# Reshaping a minibinder against a Thermoplasmata guanylate cyclase domain protein

The starting design is a 65-residue helical minibinder that lays its first two helices against a guanylate cyclase domain-containing protein from Thermoplasmata. Every structure and outcome here is a model's prediction, and none has been measured.

Target sequence: MSERDRKRIPPDKLLTLSNGYTQRISAIFVDIRNSTELFAEKDRDMVTRIVRSFVSETIRIMKNDDSAEIGVRGDCVYGIYSTPDGEKVCQVFEIAYNVNTLMILLNRHYRSKHYPEIKIGIGLATAEDLVVKTAAKGTGVSAKVWIGKAVTTASNLSKYGNKERIKPIVMSDRFYRTLSKRLQIYGLTGQDFSQKTFDGLHVYHCDITNAEFEKWISENVRK

Starting binder: SFTKEEEDAYQQMKLALGQAGIDPRKVPPEDQEALREFLKEVYRRAMGEDISDEEIDRYIKRLQQ

Structure prediction before any mutation:
Amino acid sequence: MSERDRKRIPPDKLLTLSNGYTQRISAIFVDIRNSTELFAEKDRDMVTRIVRSFVSETIRIMKNDDSAEIGVRGDCVYGIYSTPDGEKVCQVFEIAYNVNTLMILLNRHYRSKHYPEIKIGIGLATAEDLVVKTAAKGTGVSAKVWIGKAVTTASNLSKYGNKERIKPIVMSDRFYRTLSKRLQIYGLTGQDFSQKTFDGLHVYHCDITNAEFEKWISENVRK
Amino acid sequence: SFTKEEEDAYQQMKLALGQAGIDPRKVPPEDQEALREFLKEVYRRAMGEDISDEEIDRYIKRLQQ
Repeated sequence: MSERDRKRIPPDKLLTLSNGYTQRISAIFVDIRNSTELFAEKDRDMVTRIVRSFVSETIRIMKNDDSAEIGVRGDCVYGIYSTPDGEKVCQVFEIAYNVNTLMILLNRHYRSKHYPEIKIGIGLATAEDLVVKTAAKGTGVSAKVWIGKAVTTASNLSKYGNKERIKPIVMSDRFYRTLSKRLQIYGLTGQDFSQKTFDGLHVYHCDITNAEFEKWISENVRK
Repeated sequence: SFTKEEEDAYQQMKLALGQAGIDPRKVPPEDQEALREFLKEVYRRAMGEDISDEEIDRYIKRLQQ
């Protein structure tokens, strides 16, 4: 048997997906409003500093849970979390309102430097998504890919936040229904949330912040 | 134009490619068939049904714009 015969086995596939498993997850997507227009014709170093600080500080909040799978694409940051129960879903909501509160801190710094302030949209959704691995050509490194309604819905919802009277945090119906059973933990009621329907998609939105974090900002971020 | 369901599939394909580190506009000609088979598999797992070669080409064209 020649060595050539064994080496003639062609690669089966260059871009393949493994067998996967279903995972109950929640996804958070955070996106800067109108970033193209906001940063048009601005000093490149200033834009870099704004985007870098936004991404860096958002990641710090998202890594609150060691199980987080965090991705970054330009000025969009996302987190994917295993949320097998409602308590875990609520922890993702906490990440969302801490990121919402972070904007107060960042915009205070930007204003003090005469930089433009930013607004964000935050999308939240929970579902059973499929987790698979892919073999990327030329790298020898596989990557995890999430396929399903949690990631796609959260991504879509982040685009509505802080636009046309929609509050910064926008969540899917299922995410809200799960959260709503535990609102008392946060001193909240259903009246703290607004409802909206977008092309047949029923969502809830809010502008909830972390009061303790705000207090820290007031006491520690000075003139 | 894309229906709501087709738009969801398109967004899923974009996310899957991004997570895999693949820019569909930079896939060389010899790898185009591999890209097609990858996206058909993403579609099948996302939508629960097979997609035809004619239909997947609509998504690929949009992804490569």

The binder's first helix follows the target strand ending at Ile147 and the helix just beyond it, making backbone hydrogen bonds and a salt bridge to target Lys149. Its second helix meets the loop carrying target Leu15 and Leu17. Each variant is built on the best design so far, the incumbent, and compared with it.

## Gln12 to His, Ala16 to Glu and Arg45 to Glu

Binder Gln12 hydrogen-bonds to the backbone of target Trp146 and Gly148, while binder Ala16 grazes target Val145. Binder Arg45 bonds to the backbone of target Leu17 and Ser18 and lies across target Leu17, Leu130, Val132 and Ile147.

With all three swaps, the model finds binding less likely and cannot place the binder reliably. Two new negative charges near greasy surfaces may be costly, but no single swap can be blamed.

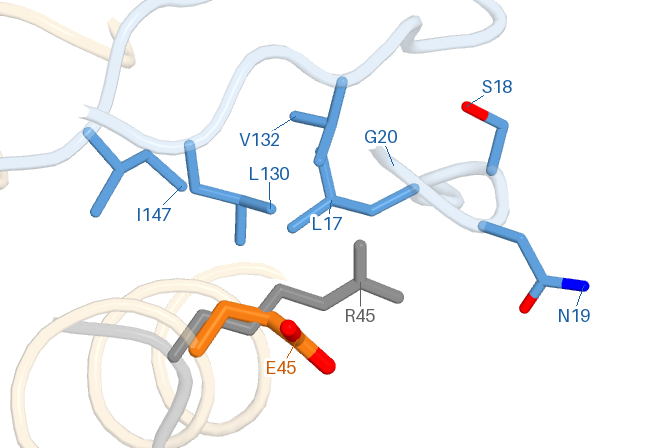
Arg45 to Glu, laid onto the earlier pose near target Leu17, Leu130 and Ile147, with the old side chain gray, the new one orange and target residues blue. The close-ups each come from a single predicted structure, whose polar contacts are dashed; the discussion ignores those that don't recur across predictions.

## Lys14 to Leu

Binder Lys14, on the first helix, only brushes target Arg73. Swapping it leaves the predicted chance of binding about the same. Leucine makes equally faint contact, so this position probably contributes little. The starting design stays.

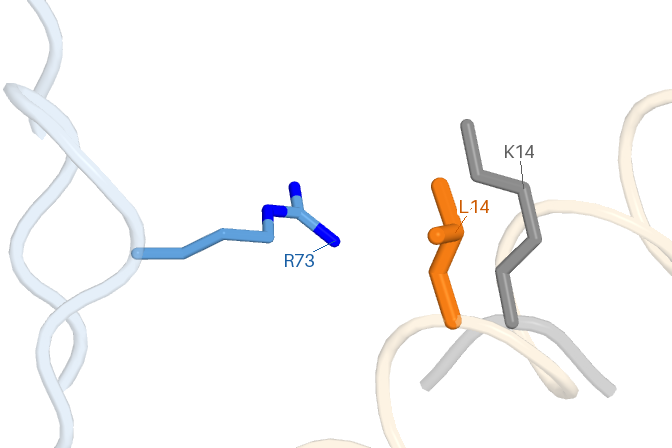
Lys14 to Leu beside target Arg73.

## Phe38 to His

On the binder's second helix, Phe38 rests against target Leu15 and Leu17. The histidine variant is less likely to bind, by the model, and has no dependable pose. A smaller, more polar ring is plausibly a poor partner for two leucines.

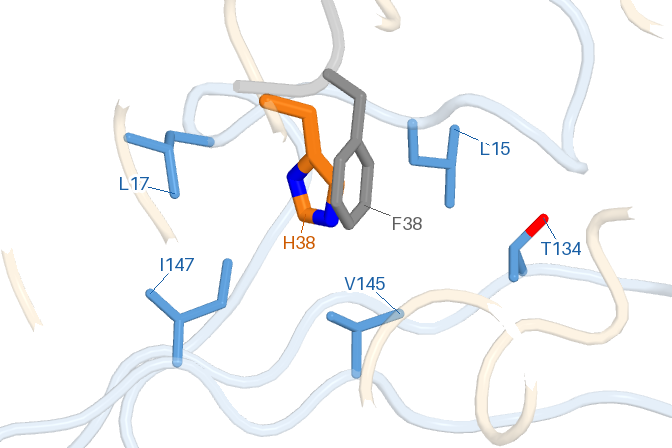
Phe38 to His, with target Leu15, Leu17 and Thr134.

## Leu15 to Glu, Glu30 to Pro and Arg45 to Ser

The binder's Leu15 sits against target Val151, its Glu30 has no lasting contact, and its Arg45 spans the patch around target Leu17 and Ile147.

Predicted binding becomes less likely, and the placement is uncertain. Charge at a hydrophobic contact, proline in a helix and a much shorter side chain at 45 could each hurt, and this variant cannot separate them.

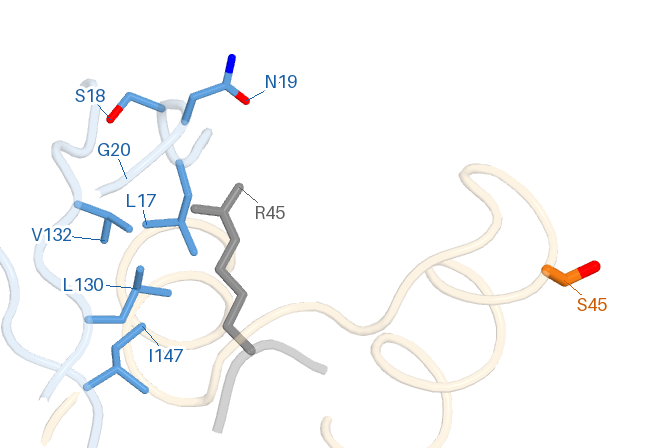
Arg45 to Ser, overlaid on the earlier pose near target Leu17, Ser18 and Ile147.

## Arg45 to Leu

Here binder Arg45 changes alone, giving up the group that bonds to the backbone of target Leu17 and Ser18. By the model, this variant is more likely to bind, and it becomes the incumbent.

Leucine nestles against target Leu17, Leu130 and Ile147. The patch is largely hydrocarbon, so covering it without bringing in a charge seems to be worth more than the lost hydrogen bonds.

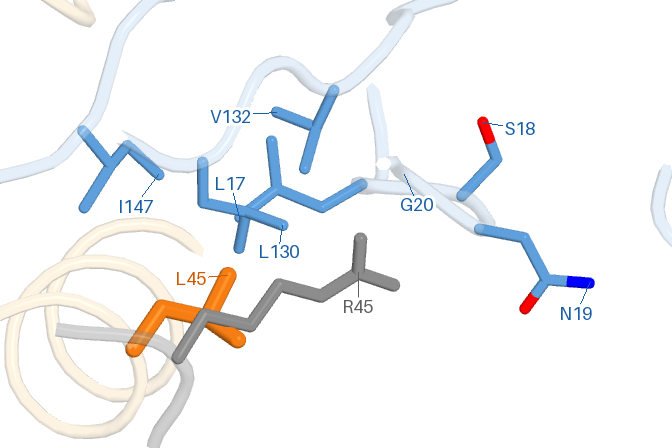
Arg45 to Leu among target Leu17, Leu130, Val132 and Ile147.

## Leu45 to Ile

The binder's new Leu45, touching target Leu17, Leu130 and Ile147, is exchanged for its isomer. The model now rates binding as less likely.

Isoleucine keeps target Leu130 and Ile147 but loses Leu17. It branches closer to the backbone, which probably gives it the wrong shape to cover the whole patch. Leucine stays.

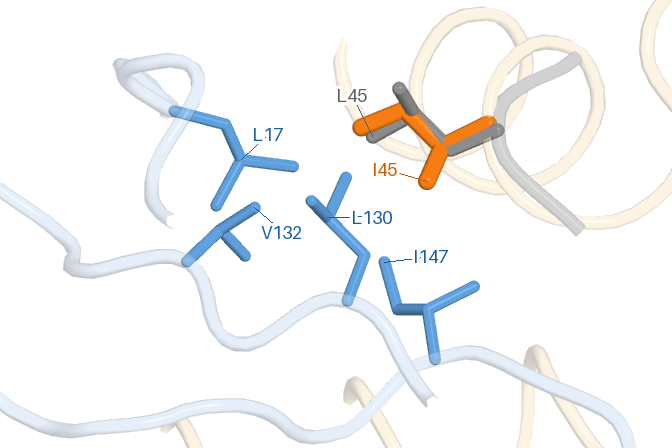
Leu45 to Ile, with target Leu17, Leu130 and Ile147.

## Ala20 to Asn

Binder Ala20, at the end of the first helix, lightly touches target Leu15, Thr134 and Val145. With asparagine the design is far less likely to bind in the prediction, and no clear pose emerges. The space may simply be too tight and nonpolar for an amide.

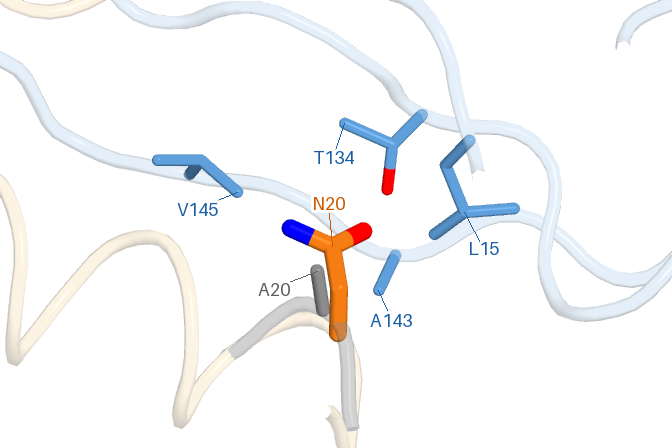
Ala20 to Asn, superimposed on the earlier pose near target Leu15, Thr134 and Val145.

## Asp8 to Glu

In the incumbent, binder Asp8 forms a salt bridge with target Lys149 and a hydrogen bond with target Asn156. Lengthening it makes little difference to the modelled likelihood of binding.

Glutamate keeps the salt bridge and drops the hydrogen bond, while binder Lys4 picks up the backbone of target Asp199. Either acid appears to serve, and aspartate is retained.

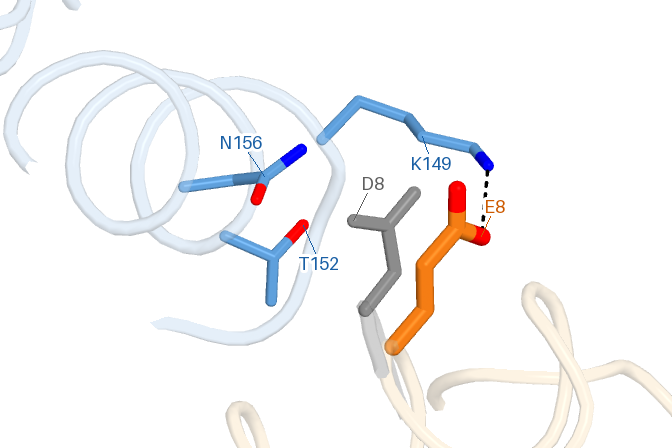
Asp8 to Glu near target Lys149 and Asn156.

## Gln12 to Tyr

Binder Gln12 bonds to the backbone of target Trp146 and Gly148 and leans on target Ile147 and Thr152. The tyrosine variant is about as likely to bind, by the model, so the incumbent stands.

The backbone bonds vanish and the pose shifts, with the ring lying on target Ile147, Gly148 and Thr152. Binder Leu15 trades target Tyr78 for Thr152 and Ser155. New packing may offset the lost polar contacts.

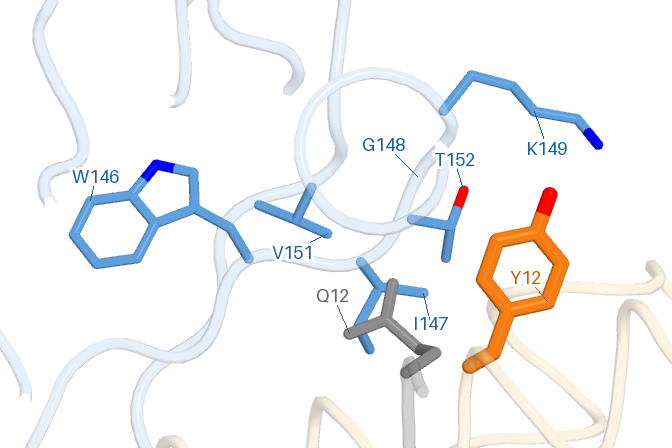
Gln12 to Tyr, with target Trp146, Ile147, Gly148 and Thr152.

## Ala46 to Phe

Binder Ala46, on the second helix, just reaches target Ile147. Phenylalanine makes the design more likely to bind, according to the model, and is carried forward.

The ring covers target Ile147, Gly148 and Thr152. Glycine has no side chain, so it plausibly leaves a flat spot that alanine is too short to use. Minor contacts change elsewhere, including loss of binder Asp8's bond to target Asn156.

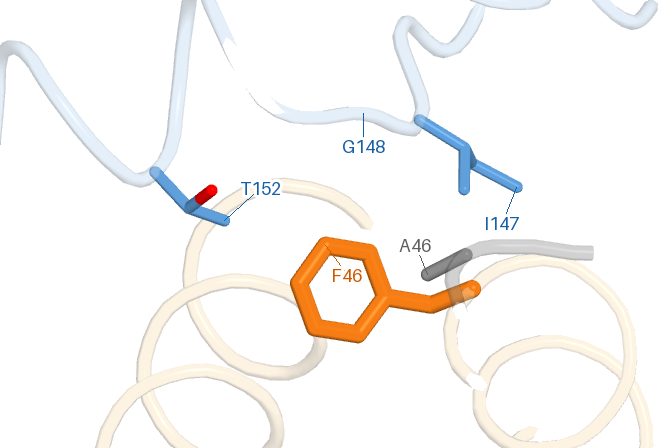
Ala46 to Phe beside target Ile147, Gly148 and Thr152.

## Gln12 to Ile

Binder Gln12 still holds the backbone of target Trp146 and Gly148 when it is swapped for isoleucine. Binding becomes far less likely in the model, which settles on no reliable pose.

Lost hydrogen bonds cannot be the whole story, since tyrosine lacks them too. Isoleucine probably offers neither glutamine's bonds nor a ring's broad face to replace them.

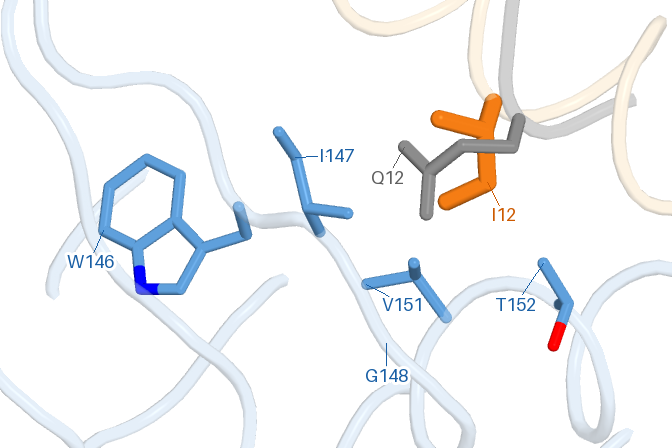
Gln12 to Ile near target Trp146, Ile147 and Gly148.

## Gly18 to Asn

Binder Gly18, in the first helix, has no consistent contact with the target. The asparagine variant is predicted to be more likely to bind and takes over as incumbent.

Its amide hydrogen-bonds to the backbone of target Val72 and to target Tyr78. These new anchors apparently outweigh two contacts lost elsewhere, between binder Lys14 and target Arg73 and between binder Ala34 and target Pro11.

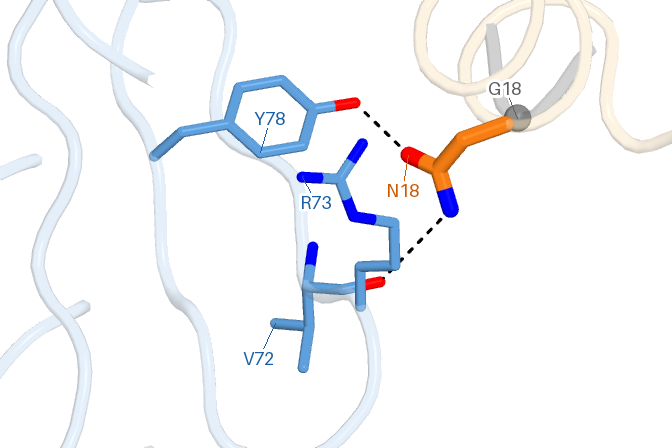
Gly18 to Asn, with target Val72, Arg73 and Tyr78.

## Phe38 to Ile

In the current pose, binder Phe38 lies against target Thr134. With isoleucine there, the model considers binding far less likely.

The new side chain keeps no steady hold on the target, presumably for lack of reach. Taken with the histidine result, this suggests the position needs both size and a nonpolar surface.

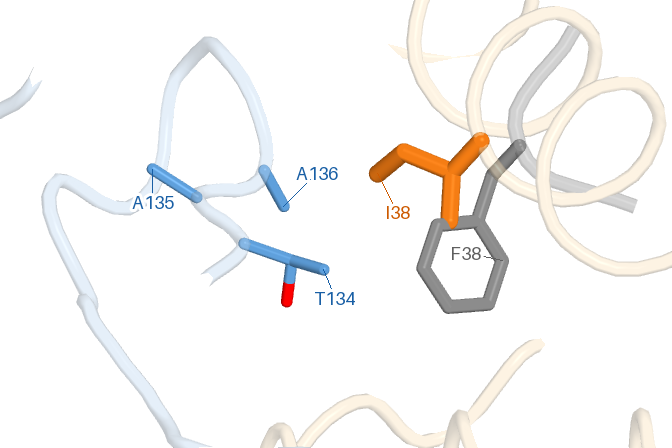
Phe38 to Ile near target Thr134, Ala135 and Ala136.

## Arg25 to Lys, Glu41 to Arg and Gln64 to Arg

Binder Glu41 rests on target Leu17. The binder's Arg25, in a loop, and Gln64, on its third helix, make no regular contact. Together the swaps yield a design more likely to bind, by the model, and all three are kept.

Arg41 now lies on target Leu15, while the other two stay clear of the target. Binder Val27 and Ala34 gain contact with target Ile9, and binder Asp31 forms a salt bridge with target Arg8. Engaging this loop near the target's N-terminus may explain the gain, though no one swap can take the credit.

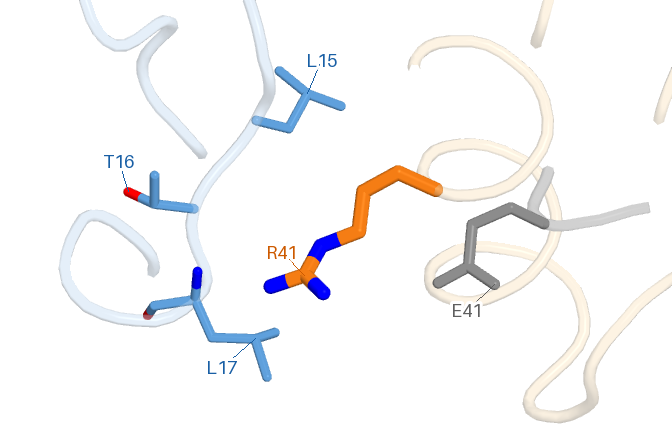
Glu41 to Arg, with target Leu15, Thr16 and Leu17.

## Gln19 to Ile

Binder Gln19 presses on target Val145 and hydrogen-bonds to the backbone of target Trp146. The swap leaves the design far less likely to bind in the model, with no trustworthy pose. Isoleucine cannot make that bond, and its branched shape may also crowd the strand.

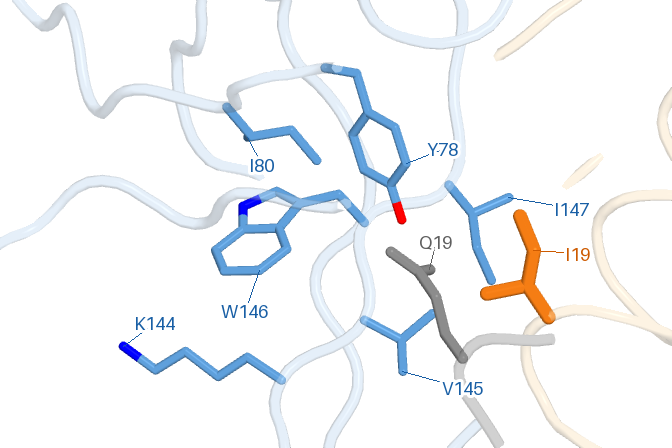
Gln19 to Ile near target Tyr78, Val145 and Trp146.

## Lys14 to Gln

Binder Lys14 now sits close to target Arg73, another positive charge. Making it neutral leaves the predicted likelihood of binding essentially unchanged.

Glutamine only skims the arginine, and binder Glu30 gains a contact with target Arg8. As with leucine earlier, removing the charge brings no clear benefit, so any repulsion is probably weak. Lysine remains.

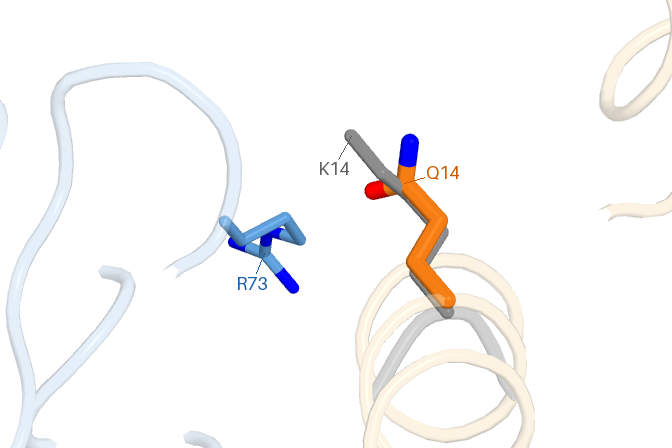
Lys14 to Gln beside target Arg73.

## Phe46 to Ile

Binder Phe46 covers target Ile147, Gly148 and Thr152. By the model, the isoleucine variant is far less likely to bind.

Like the original alanine, isoleucine hardly reaches target Ile147. The pose also shifts, pulling binder Ile22 and Val27 off target Ile9. The ring's reach and flat face seem to matter more than hydrophobicity alone.

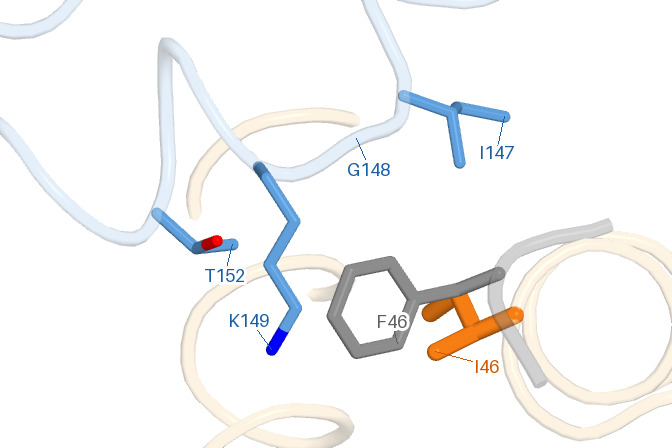
Phe46 to Ile, with target Ile147, Gly148 and Thr152.

## Ala16 to Thr

Binder Ala16 makes only glancing contact with target Val145. Threonine lowers the modelled chance of binding, and the incumbent holds.

The larger side chain does press on target Val145, but binder Ile22, Val27 and Leu35 all lose target Ile9. Extra bulk here may cost more contact elsewhere than it adds locally.

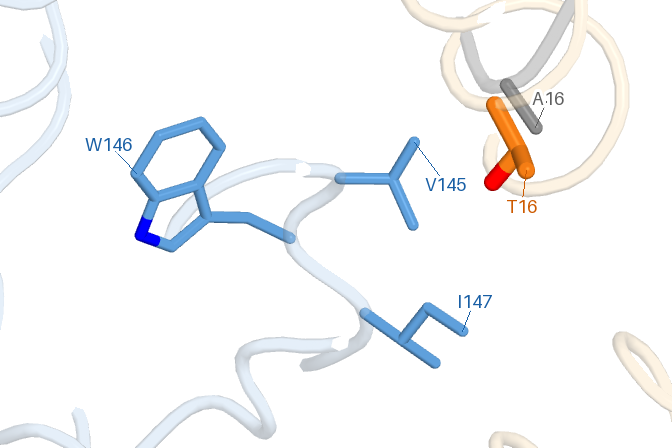
Ala16 to Thr near target Val145, Trp146 and Ile147.

## The final design

The best design overall carries Gly18 to Asn, Arg25 to Lys, Glu41 to Arg, Arg45 to Leu, Ala46 to Phe and Gln64 to Arg. The model rates it far more likely to bind than the start and is confident in its interface.

Final binder: SFTKEEEDAYQQMKLALNQAGIDPKKVPPEDQEALREFLKRVYRLFMGEDISDEEIDRYIKRLRQ

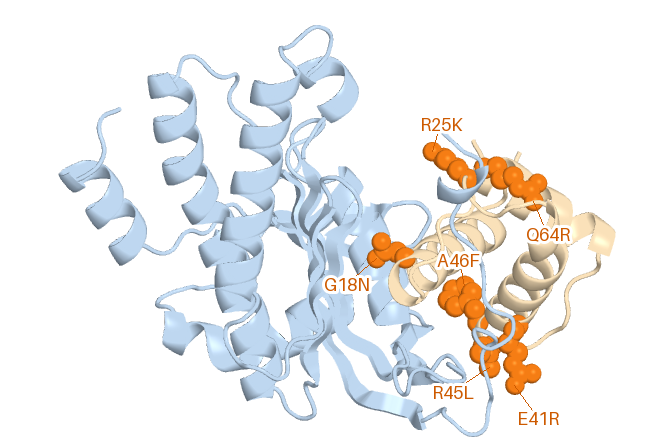
The whole final complex, with the target pale blue, the binder pale orange and side chains that differ from the start as orange spheres.

## What this target wants

The predictions favor well-shaped hydrophobic cover from the binder's second helix: leucine at 45 for target Leu17, Leu130 and Ile147, phenylalanine at 46 over target Gly148, and phenylalanine at 38 near target Leu15.

On the first helix they favor amides that meet the target's backbone, with Gln12 and Gln19 at target Trp146 and Asn18 at target Val72. Tyrosine is a tolerated alternative at 12. Either acid at binder position 8 pairs with target Lys149, and position 14 is permissive. In the final model, binder Leu15 fits against target Phe29, Tyr78 and Val151, while the binder's loop and the start of its second helix hold target Arg6 through Ile9, though these contacts are not tested individually.

The predictions argue against enlarging binder Ala16 or Ala20, against histidine at 38, and against isoleucine at 12, 19, 38, 45 or 46, where a greasy side chain is no substitute for one that fits.